Nanobody substitutions against a Streptomyces minor tail protein

The target is a minor tail protein from Streptomyces.

Target sequence: MTFAPRLWVVGEVVSAAIMNQEIRDQFNSMFDVWTPYTPVWTSSGTNPNLGNGTVVARYMKVGRTCRVVVRQTMGSTTTYGTGAYLWTLPFTASSAATIDYLGSARLTGTDAWFGQCVASTGGTQFSPVFPASATNTRSATQSGTVPETLAAGHVLRMSLEYQTAT

Starting nanobody, numbered sequentially like the target rather than by an antibody scheme: QVQLVESGGALVQPGGSLRLSCAASGFTSPISTMRWYRQAPGKEREWVAGILIGLGTTSYEDSVEGRFTISRDDARNTVYLQMNSLKPEDTAVYYCAALTLLSPSSHEDYWGQGTQVTVSS

Structure prediction before any mutation:
């Protein structure tokens, strides 16, 4: 937890150690490096498998505001499955106000592609969407062939800010 | 008890239509996707269609796109596969599958027992 204020109780002894831990360190946690997590990469069909590829994902959460960044590099043993892709969020998204959450995505493959990340209200996952192809600019959820056929060395970068359910 | 129960499999003539249902019950972890697979005699199981829960995105295997439609009824916790313009090649046992998320870093698959679809004259 990056920020988790203490519940104080009547009669407890207040020491420098408690003050440092529960006040100073709590405030300092807001300036720490972002927390790593390992998203699960899945699809609407046969799941992909990262194999020897890499994923680096981090989040920062203050109260119910969460910012997420993910970078995934495809490896020589990466398999791409079938269907539309999903990655897990570190926390469930709030369903309040029935708002979908939007972020940014970039795929660097043979070409560089601009896209958006989308997460539904109340959801536990997000998807990048890109132009469907070089000749069809309508948005489509990323797959092994959208926006282009994935291959080793391709890099996907995603970011999203959302309200968490807790 | 987690269950996926398929129904609607039948014998149909080529060019006919059929609607499969998959009722999900007993799930305590969030369902991420619902999917249909099929396995023809002597062949490996292959993915047919899937739907992302929440976002609602649908996706299809190339040979069924335009003929099959996956949909969901949230109120009944049920997923459907509408199969039109059926061909003898569509003859198979059709399985419903669900992927659930146990944590941001782990998932689990569940499978139904299957329903037989036979396309012949």
């Amino acid at each position: 937890m990056t920020f988790a204020p203490r519940l104080w109780v009547v009669g407890e002894v207040v020491s420098a150690a408690i003050m440092n831990q529960e006040i100073r360190d709590q405030f300092n946690s807001m300036f720490d490096v972002w927390t790593p997590y390992t998203p699960v990469w899945t699809s609407s069909g046969t799941n992909p498998n990262l194999g020897n590829g890499t994923v680096v994902a981090r989040y920062m959460k203050v109260g119910r505001t969460c910012r997420v960044v993910v970078r995934q590099t495809m490896g020589s043993t990466t398999t791409y499955g079938t269907g539309a892709y999903l990655w897990t969020l570190p926390f469930t998204a709030s369903s309040a106000a029935t708002i979908d959450y939007l972020g940014s995505a970039r795929l660097t493959g043979t070409d560089a592609w601009f896209g958006q990340c989308v997460a539904s209200t109340g959801g536990t996952q997000f998807s990048p969407v890109f132009p469907a192809s070089a000749t069809n600019t309508r948005s489509a959820t990323q797959s092994g062939t959208v926006p282009e056929t994935l291959a080793a060395g391709h890099v996907l970068r995603m970011s999203l800010e959302y309200q968490t359910a807790t | 008890q987690v269950q996926l129960v398929e129904s609607g499999g039948a014998l149909v003539q080529p060019g006919g239509s059929l609607r499969l249902s998959c009722a999900a019950s007993g799930f305590t972890s969030p369902i991420s996707t619902m999917r249909w697979y099929r396995q023809a005699p002597g062949k490996e199981r292959e993915w047919v269609a899937g739907i992302l829960i929440g976002l609602g995105t649908t996706s299809y295997e190339d040979s069924v796109e335009g003929r099959f439609t996956i949909s969901r009824d949230d109120a009944r916790n049920t997923v459907y596969l509408q199969m039109n313009s059926l061909k003898p090649e569509d003859t198979a046992v059709y399985y419903c599958a669900a992927l659930t998320l146990l944590s941001p870093s782990s998932h689990e698959d569940y499978w139904g027992q299957g329903t037989q679809v036979t396309v012949s004259s």

All structures and binding outcomes here are computed predictions, not measurements.

The first mutant carries L52F, and the predicted outcome for binding is a large decline. Leu52, in the binder's CDR2, rests against target Ser44 and Leu86. Phenylalanine is also hydrophobic but is larger and may not fit in this setting. The mutant has no reliable pose in which to check that.

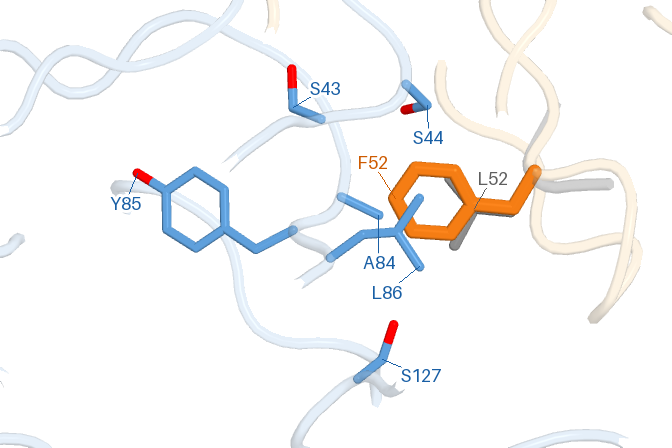
L52F laid onto the earlier pose near target Ser44, Ala84 and Leu86, with the old side chain gray, the new one orange and target residues blue. Here and below, any dashes link polar atoms that lie close in one sampled model; the text counts only contacts that most of the models share.

L52Y+S59N yields a binder expected to grip far less firmly than the starting design. Besides replacing Leu52, it removes binder Ser59, which hydrogen-bonds to target Ser44 and lies against Gly83. Both side chains grow beside the same serine, so crowding is plausible, but the new contacts are uncertain.

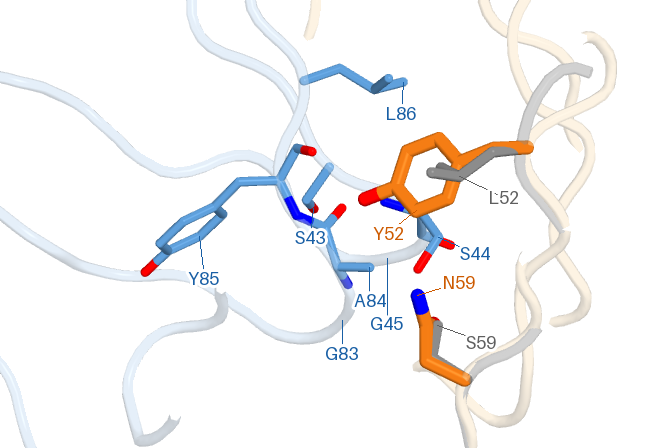
L52Y+S59N laid onto the earlier pose, with target Ser44, Gly83 and Leu86.

The modelled interaction of R35L+L99T loses much strength against the starting design. Binder Arg35, in CDR1, hydrogen-bonds to target Asn47 and the backbone of Ser43 and Gly45, which a leucine side chain cannot do. Binder Leu99, in CDR3, covers target Thr42. The mutant finds no convincing placement, and either loss could be responsible.

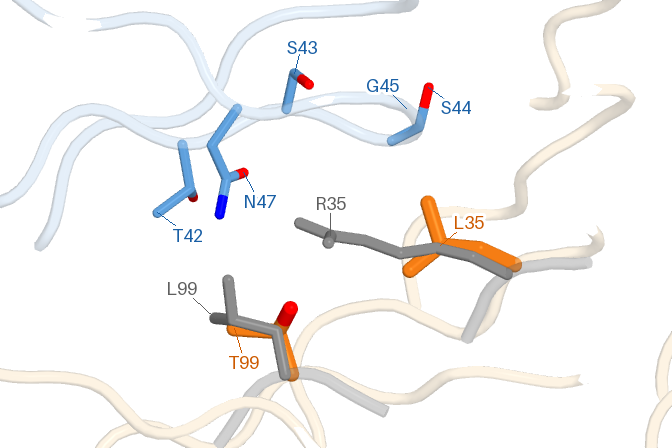
R35L+L99T beside target Thr42, Ser43, Gly45 and Asn47.

With S32Y+R35N+L55V+S59E, the binder is predicted to underperform the starting design by a wide margin. Along with Arg35 and Ser59, it gives up Ser32, which hydrogen-bonds to target Gln125, and Leu55, which lies across target Val118, Ala119 and Ser120. No dependable pose emerges to separate the effects.

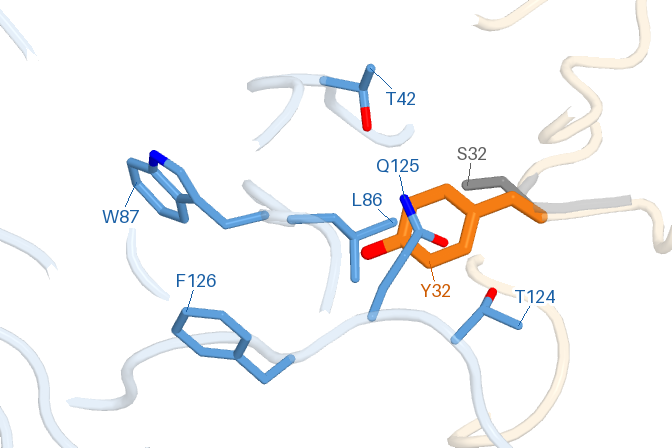
S32Y laid onto the earlier pose near target Leu86, Thr124 and Gln125.

The substitution H107L is made, and predicted binding declines. His107, in CDR3, sits against target Val40 and Thr42, and leucine keeps the same partners. The contacts do not explain the loss, though a flat ring with a polar group may suit this patch better than a branched hydrocarbon.

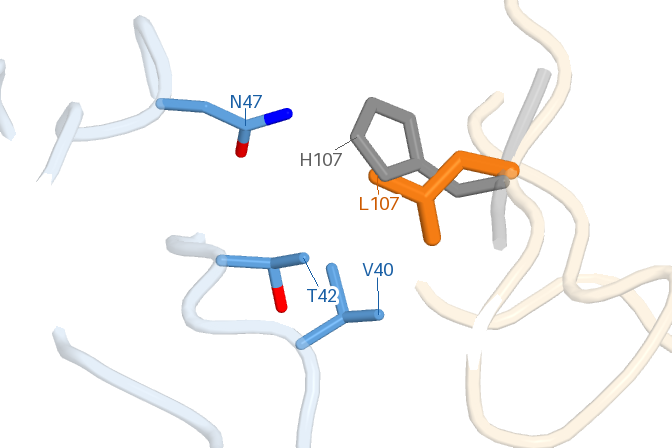
H107L with target Val40, Thr42 and Asn47.

R35P+L101I gives a far weaker computed grip than the starting design. Proline cannot supply the hydrogen bonds of binder Arg35 and may distort its strand. Binder Leu101, in CDR3, touches target Thr88 and Gln125, but the pose is too uncertain to say what isoleucine does there.

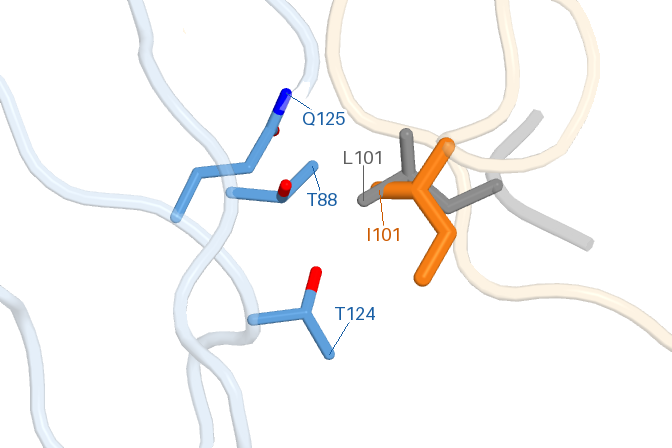
L101I with target Thr88, Thr124 and Gln125.

The interaction predicted for R35S+G54L+S106W+H107A weakens sharply against the starting design. Binder Gly54 and Ser106, which only graze target Ser120 and Val40 respectively, become bulky, while the well-engaged Arg35 and His107 become small. Bulk at the edge apparently does not repay those losses, although the new contacts cannot be established.

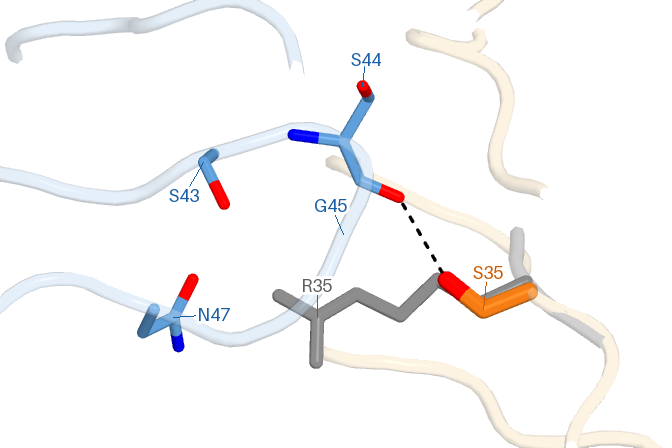
R35S with target Ser43, Ser44, Gly45 and Asn47.

With P30R+T33V, the binder outperforms the starting design in the prediction. In CDR1, Val33 trades threonine's hydroxyl for a methyl and touches target Ser43 as well as Ser44. Binder Arg30, like the proline, only brushes target Thr124, and now Thr92 too. Binder Ile53 gains a backbone hydrogen bond to target Gln125 as binder Ser32 loses its bond there, and binder Thr57 and Ser59 engage target Ala84. The credit cannot be divided, and both substitutions carry forward.

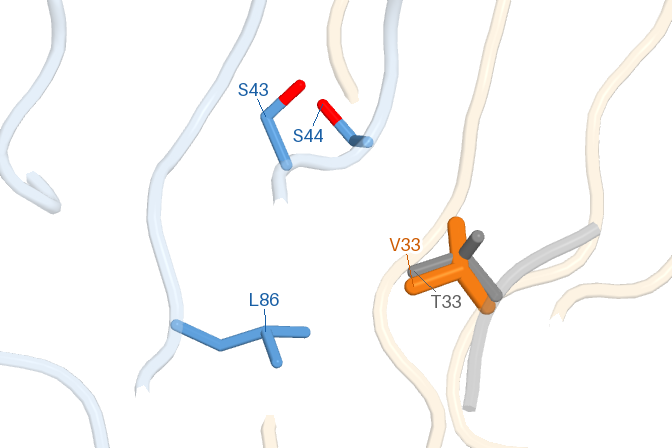
T33V with target Ser43, Ser44 and Leu86.

The next mutant adds R35K+L55I+S59I+L101V, and predicted binding declines from the best design so far. Binder Lys35 keeps the positive charge and a hydrogen bond to the target's Gly45 backbone, but lacks arginine's bonds to Ser43, Ser44 and Asn47. Binder Ile59 touches target Ala84 without serine's hydrogen bonds, while binder Ile55 and Val101 retain the earlier contacts. Lost polar bonding is a likely cost.

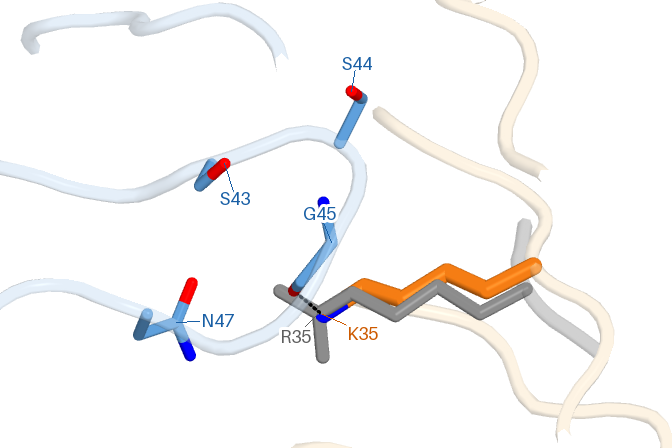
R35K with target Ser43, Ser44, Gly45 and Asn47.

V33I+L52Y+G54T+L101I yields a binder expected to hold far less firmly than the best design so far. Binder Tyr52 leaves target Ser44 and bonds to the Gln125 backbone. Binder Thr54 bonds to target Ser120, and the new isoleucines reach target Leu86 and Gln125. However, the pose shifts: binder Ile53 loses its bond to target Gln125, and binder Thr57 loses target Ala84 and Thr141. The new contacts may come at the expense of overall fit.

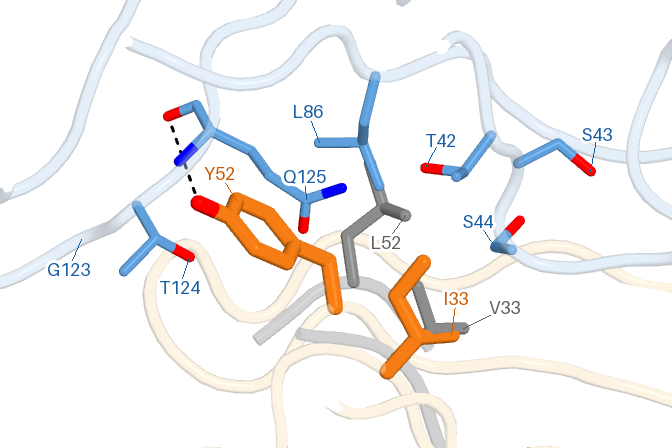
L52Y and V33I with target Ser44, Leu86 and Gln125.

With L52Y alone, the modelled interaction loses much strength against the best design so far. Tyrosine again keeps target Leu86 and exchanges Ser44 for Gln125, while binder Val33, Ile53 and Thr57 lose contacts with target Ser43, Gln125 and Ala84, respectively. This substitution is enough for a large loss, perhaps because accommodating its hydroxyl unsettles its neighbours.

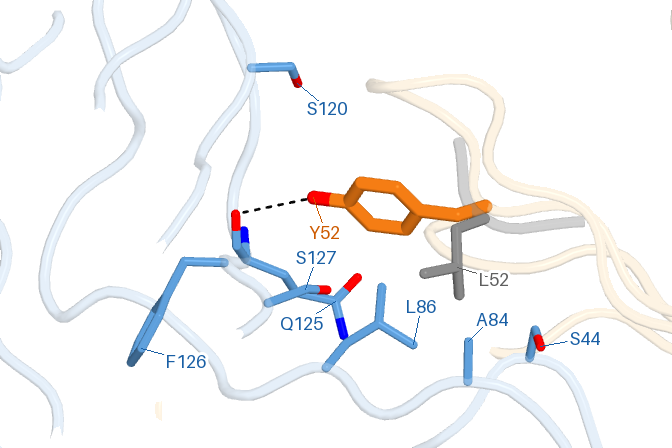
L52Y with target Ser44, Ala84, Leu86 and Gln125.

With D109E, the binder is predicted to outperform the best design so far. Neither aspartate nor the longer glutamate makes lasting contact with the target from this CDR3 position, but binder Arg35 gains a hydrogen bond to target Thr42. The effect may be indirect, and the contacts do not show how it arises. Glu109 is kept.

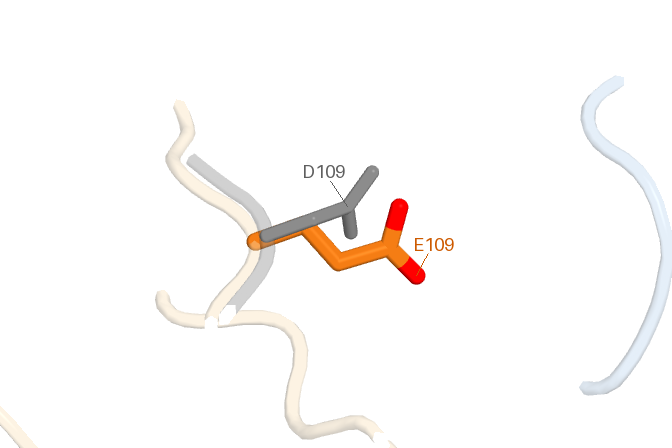
D109E, with no target residue close enough to draw.

The substitution H107Y is made, and the computed outcome is a decline. Where histidine now touches only target Val40, tyrosine adds Thr42 and a hydrogen bond to Asn47. CDR2 also gains some packing, but binder Arg35, Ile53 and Leu55 lose hydrogen bonds to target Thr42, Gln125 and Ser120, respectively. Those losses may outweigh the local gain.

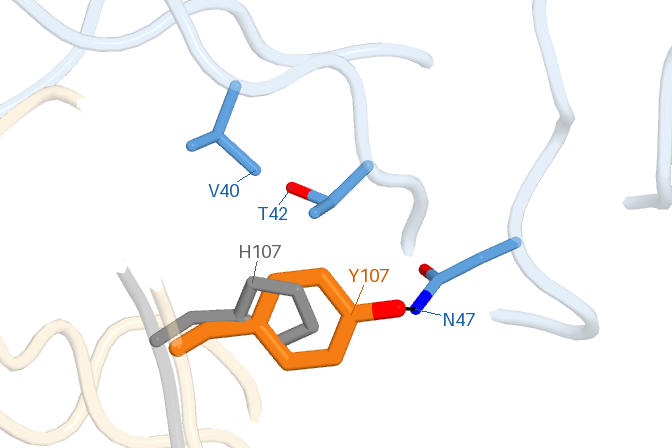
H107Y with target Val40, Thr42 and Asn47.

V33N+R35Y+G50D+G54Q yields a far looser predicted grip than the best design so far. It replaces binder Val33 and Arg35, both engaged with target Ser43 and Ser44, and puts polar side chains on binder glycines that skim target Ser44 and Ser120. Lost bonds and crowding are both possible, but there is no trustworthy pose to inspect.

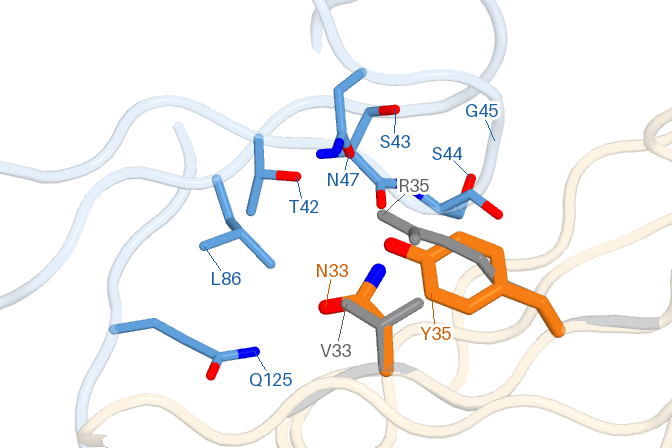
R35Y and V33N laid onto the earlier pose near target Ser43, Ser44 and Asn47.

The modelled interaction of L52F+T100V loses strength against the best design so far. Binder Phe52 spreads from target Ser44 onto Ala84, Tyr85 and Leu86, while binder position 100 makes no stable contact before or after. Binder Ser32 and Arg35 lose hydrogen bonds to target Gln125 and Thr42, respectively, and the broader packing apparently does not compensate.

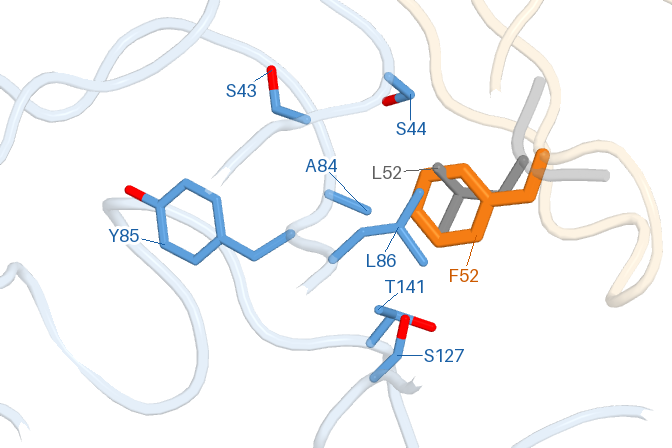
L52F with target Ser44, Ala84, Tyr85 and Leu86.

With S29L+L52F+L101I+H107Y, the binder is predicted to outperform the best design so far. Binder Phe52 extends from target Ser44 to Ala84, Leu86 and Thr141, and binder Tyr107 again adds target Thr42 and Asn47. Ile101 keeps leucine's partners, and Leu29, like the serine before it, has no persistent contact. Meanwhile binder Arg30 gains hydrogen bonds to the target backbone at Thr121 and Gly122, which may help. All but S29L have appeared in losing mutants, so context seems to matter, and no single substitution can be credited. All four carry forward.

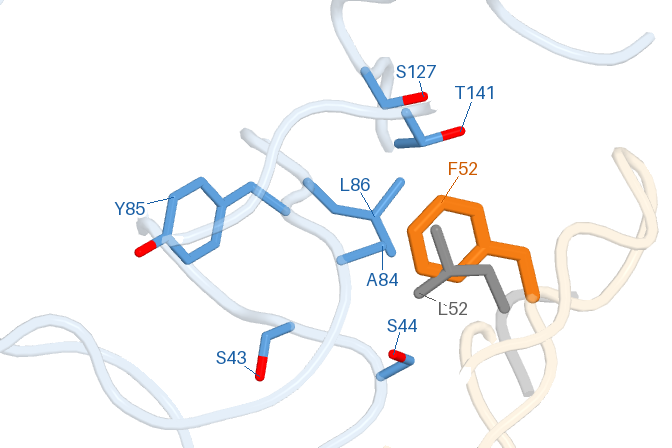
L52F with target Ser44, Ala84, Leu86 and Thr141.

The pair I101L+Y107S is introduced, and the predicted outcome is a large decline. Binder Ser107 scarcely reaches target Val40 and loses Thr42 and Asn47, while binder Leu101 loses target Thr124. Binder Arg30 also lets go of target Thr121 and Gly122. New contacts from binder Ser105 to target Thr38 seem too little to offset these losses.

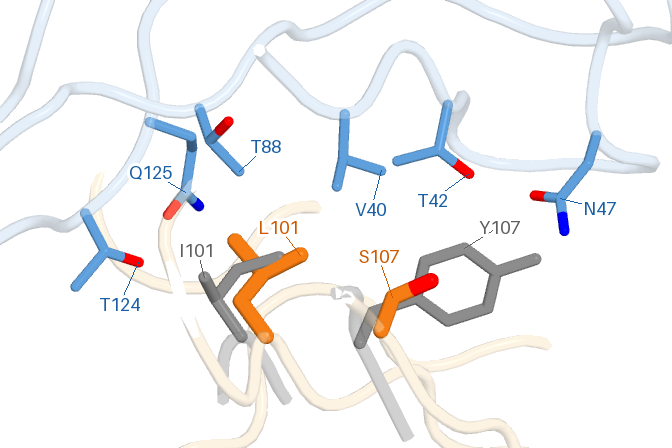
I101L+Y107S with target Val40, Thr42, Asn47, Thr88 and Thr124.

R30L+S32N+L55T+I101Q yields a binder expected to grip far less firmly than the best design so far. Binder Leu30 cannot make arginine's hydrogen bonds to target Ser120, Thr121 and Gly122, and the shorter binder Thr55 loses target Val118 and Ala119. Binder Asn32 and Gln101 add bonds to target Thr124, but these apparently cannot replace the hold on that stretch.

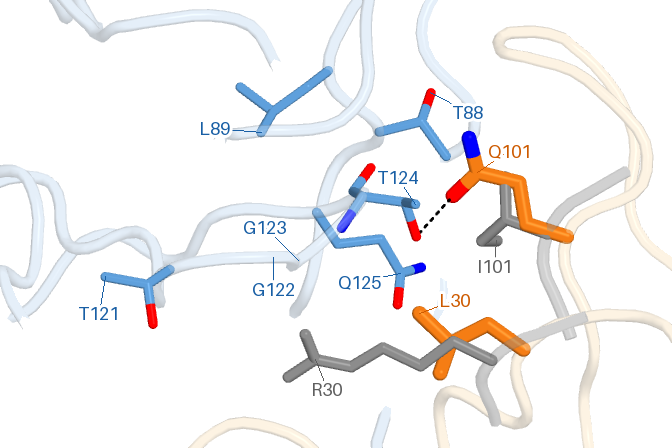
I101Q and R30L with target Thr88, Thr121, Gly122 and Thr124.

The best design overall carries S29L+P30R+T33V+L52F+L101I+H107Y+D109E. It is predicted to bind far better than the start, and its interface is modelled with confidence.

Final sequence: QVQLVESGGALVQPGGSLRLSCAASGFTLRISVMRWYRQAPGKEREWVAGIFIGLGTTSYEDSVEGRFTISRDDARNTVYLQMNSLKPEDTAVYYCAALTILSPSSYEEYWGQGTQVTVSS

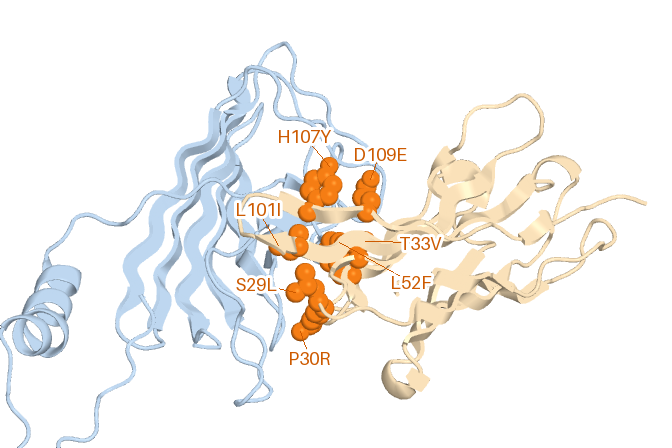
The final complex, with the target pale blue, the binder pale orange and side chains that differ from the start as orange spheres.

The predictions favor a binder that surrounds the small, polar target residues from Thr42 to Asn47. Binder Arg35 supplies a spread of hydrogen bonds there, supported by Ser59 and framework Tyr37 and Trp47, with hydrophobic packing from Val33 and Leu99. On the target stretch from Val118 to Gln125, they favor a long hydrogen-bond donor at binder position 30, a small polar residue at 32, and aliphatic side chains at 55 and 101. Binder Pro104, never varied, bonds through its backbone to target Val40 and Thr88. The binder's aromatic Phe52 and Tyr107 are favored only in combination with Leu29 and Ile101, while Glu109 helps without steady contact.

The predictions argue against tyrosine at binder position 52 and leucine at 107. Mutants that shrink residue 107 or replace Arg35, even with lysine, also lose, though these always carry other substitutions. Extra contacts at one position often come with lost hydrogen bonds elsewhere, so each substitution is best judged across the whole interface.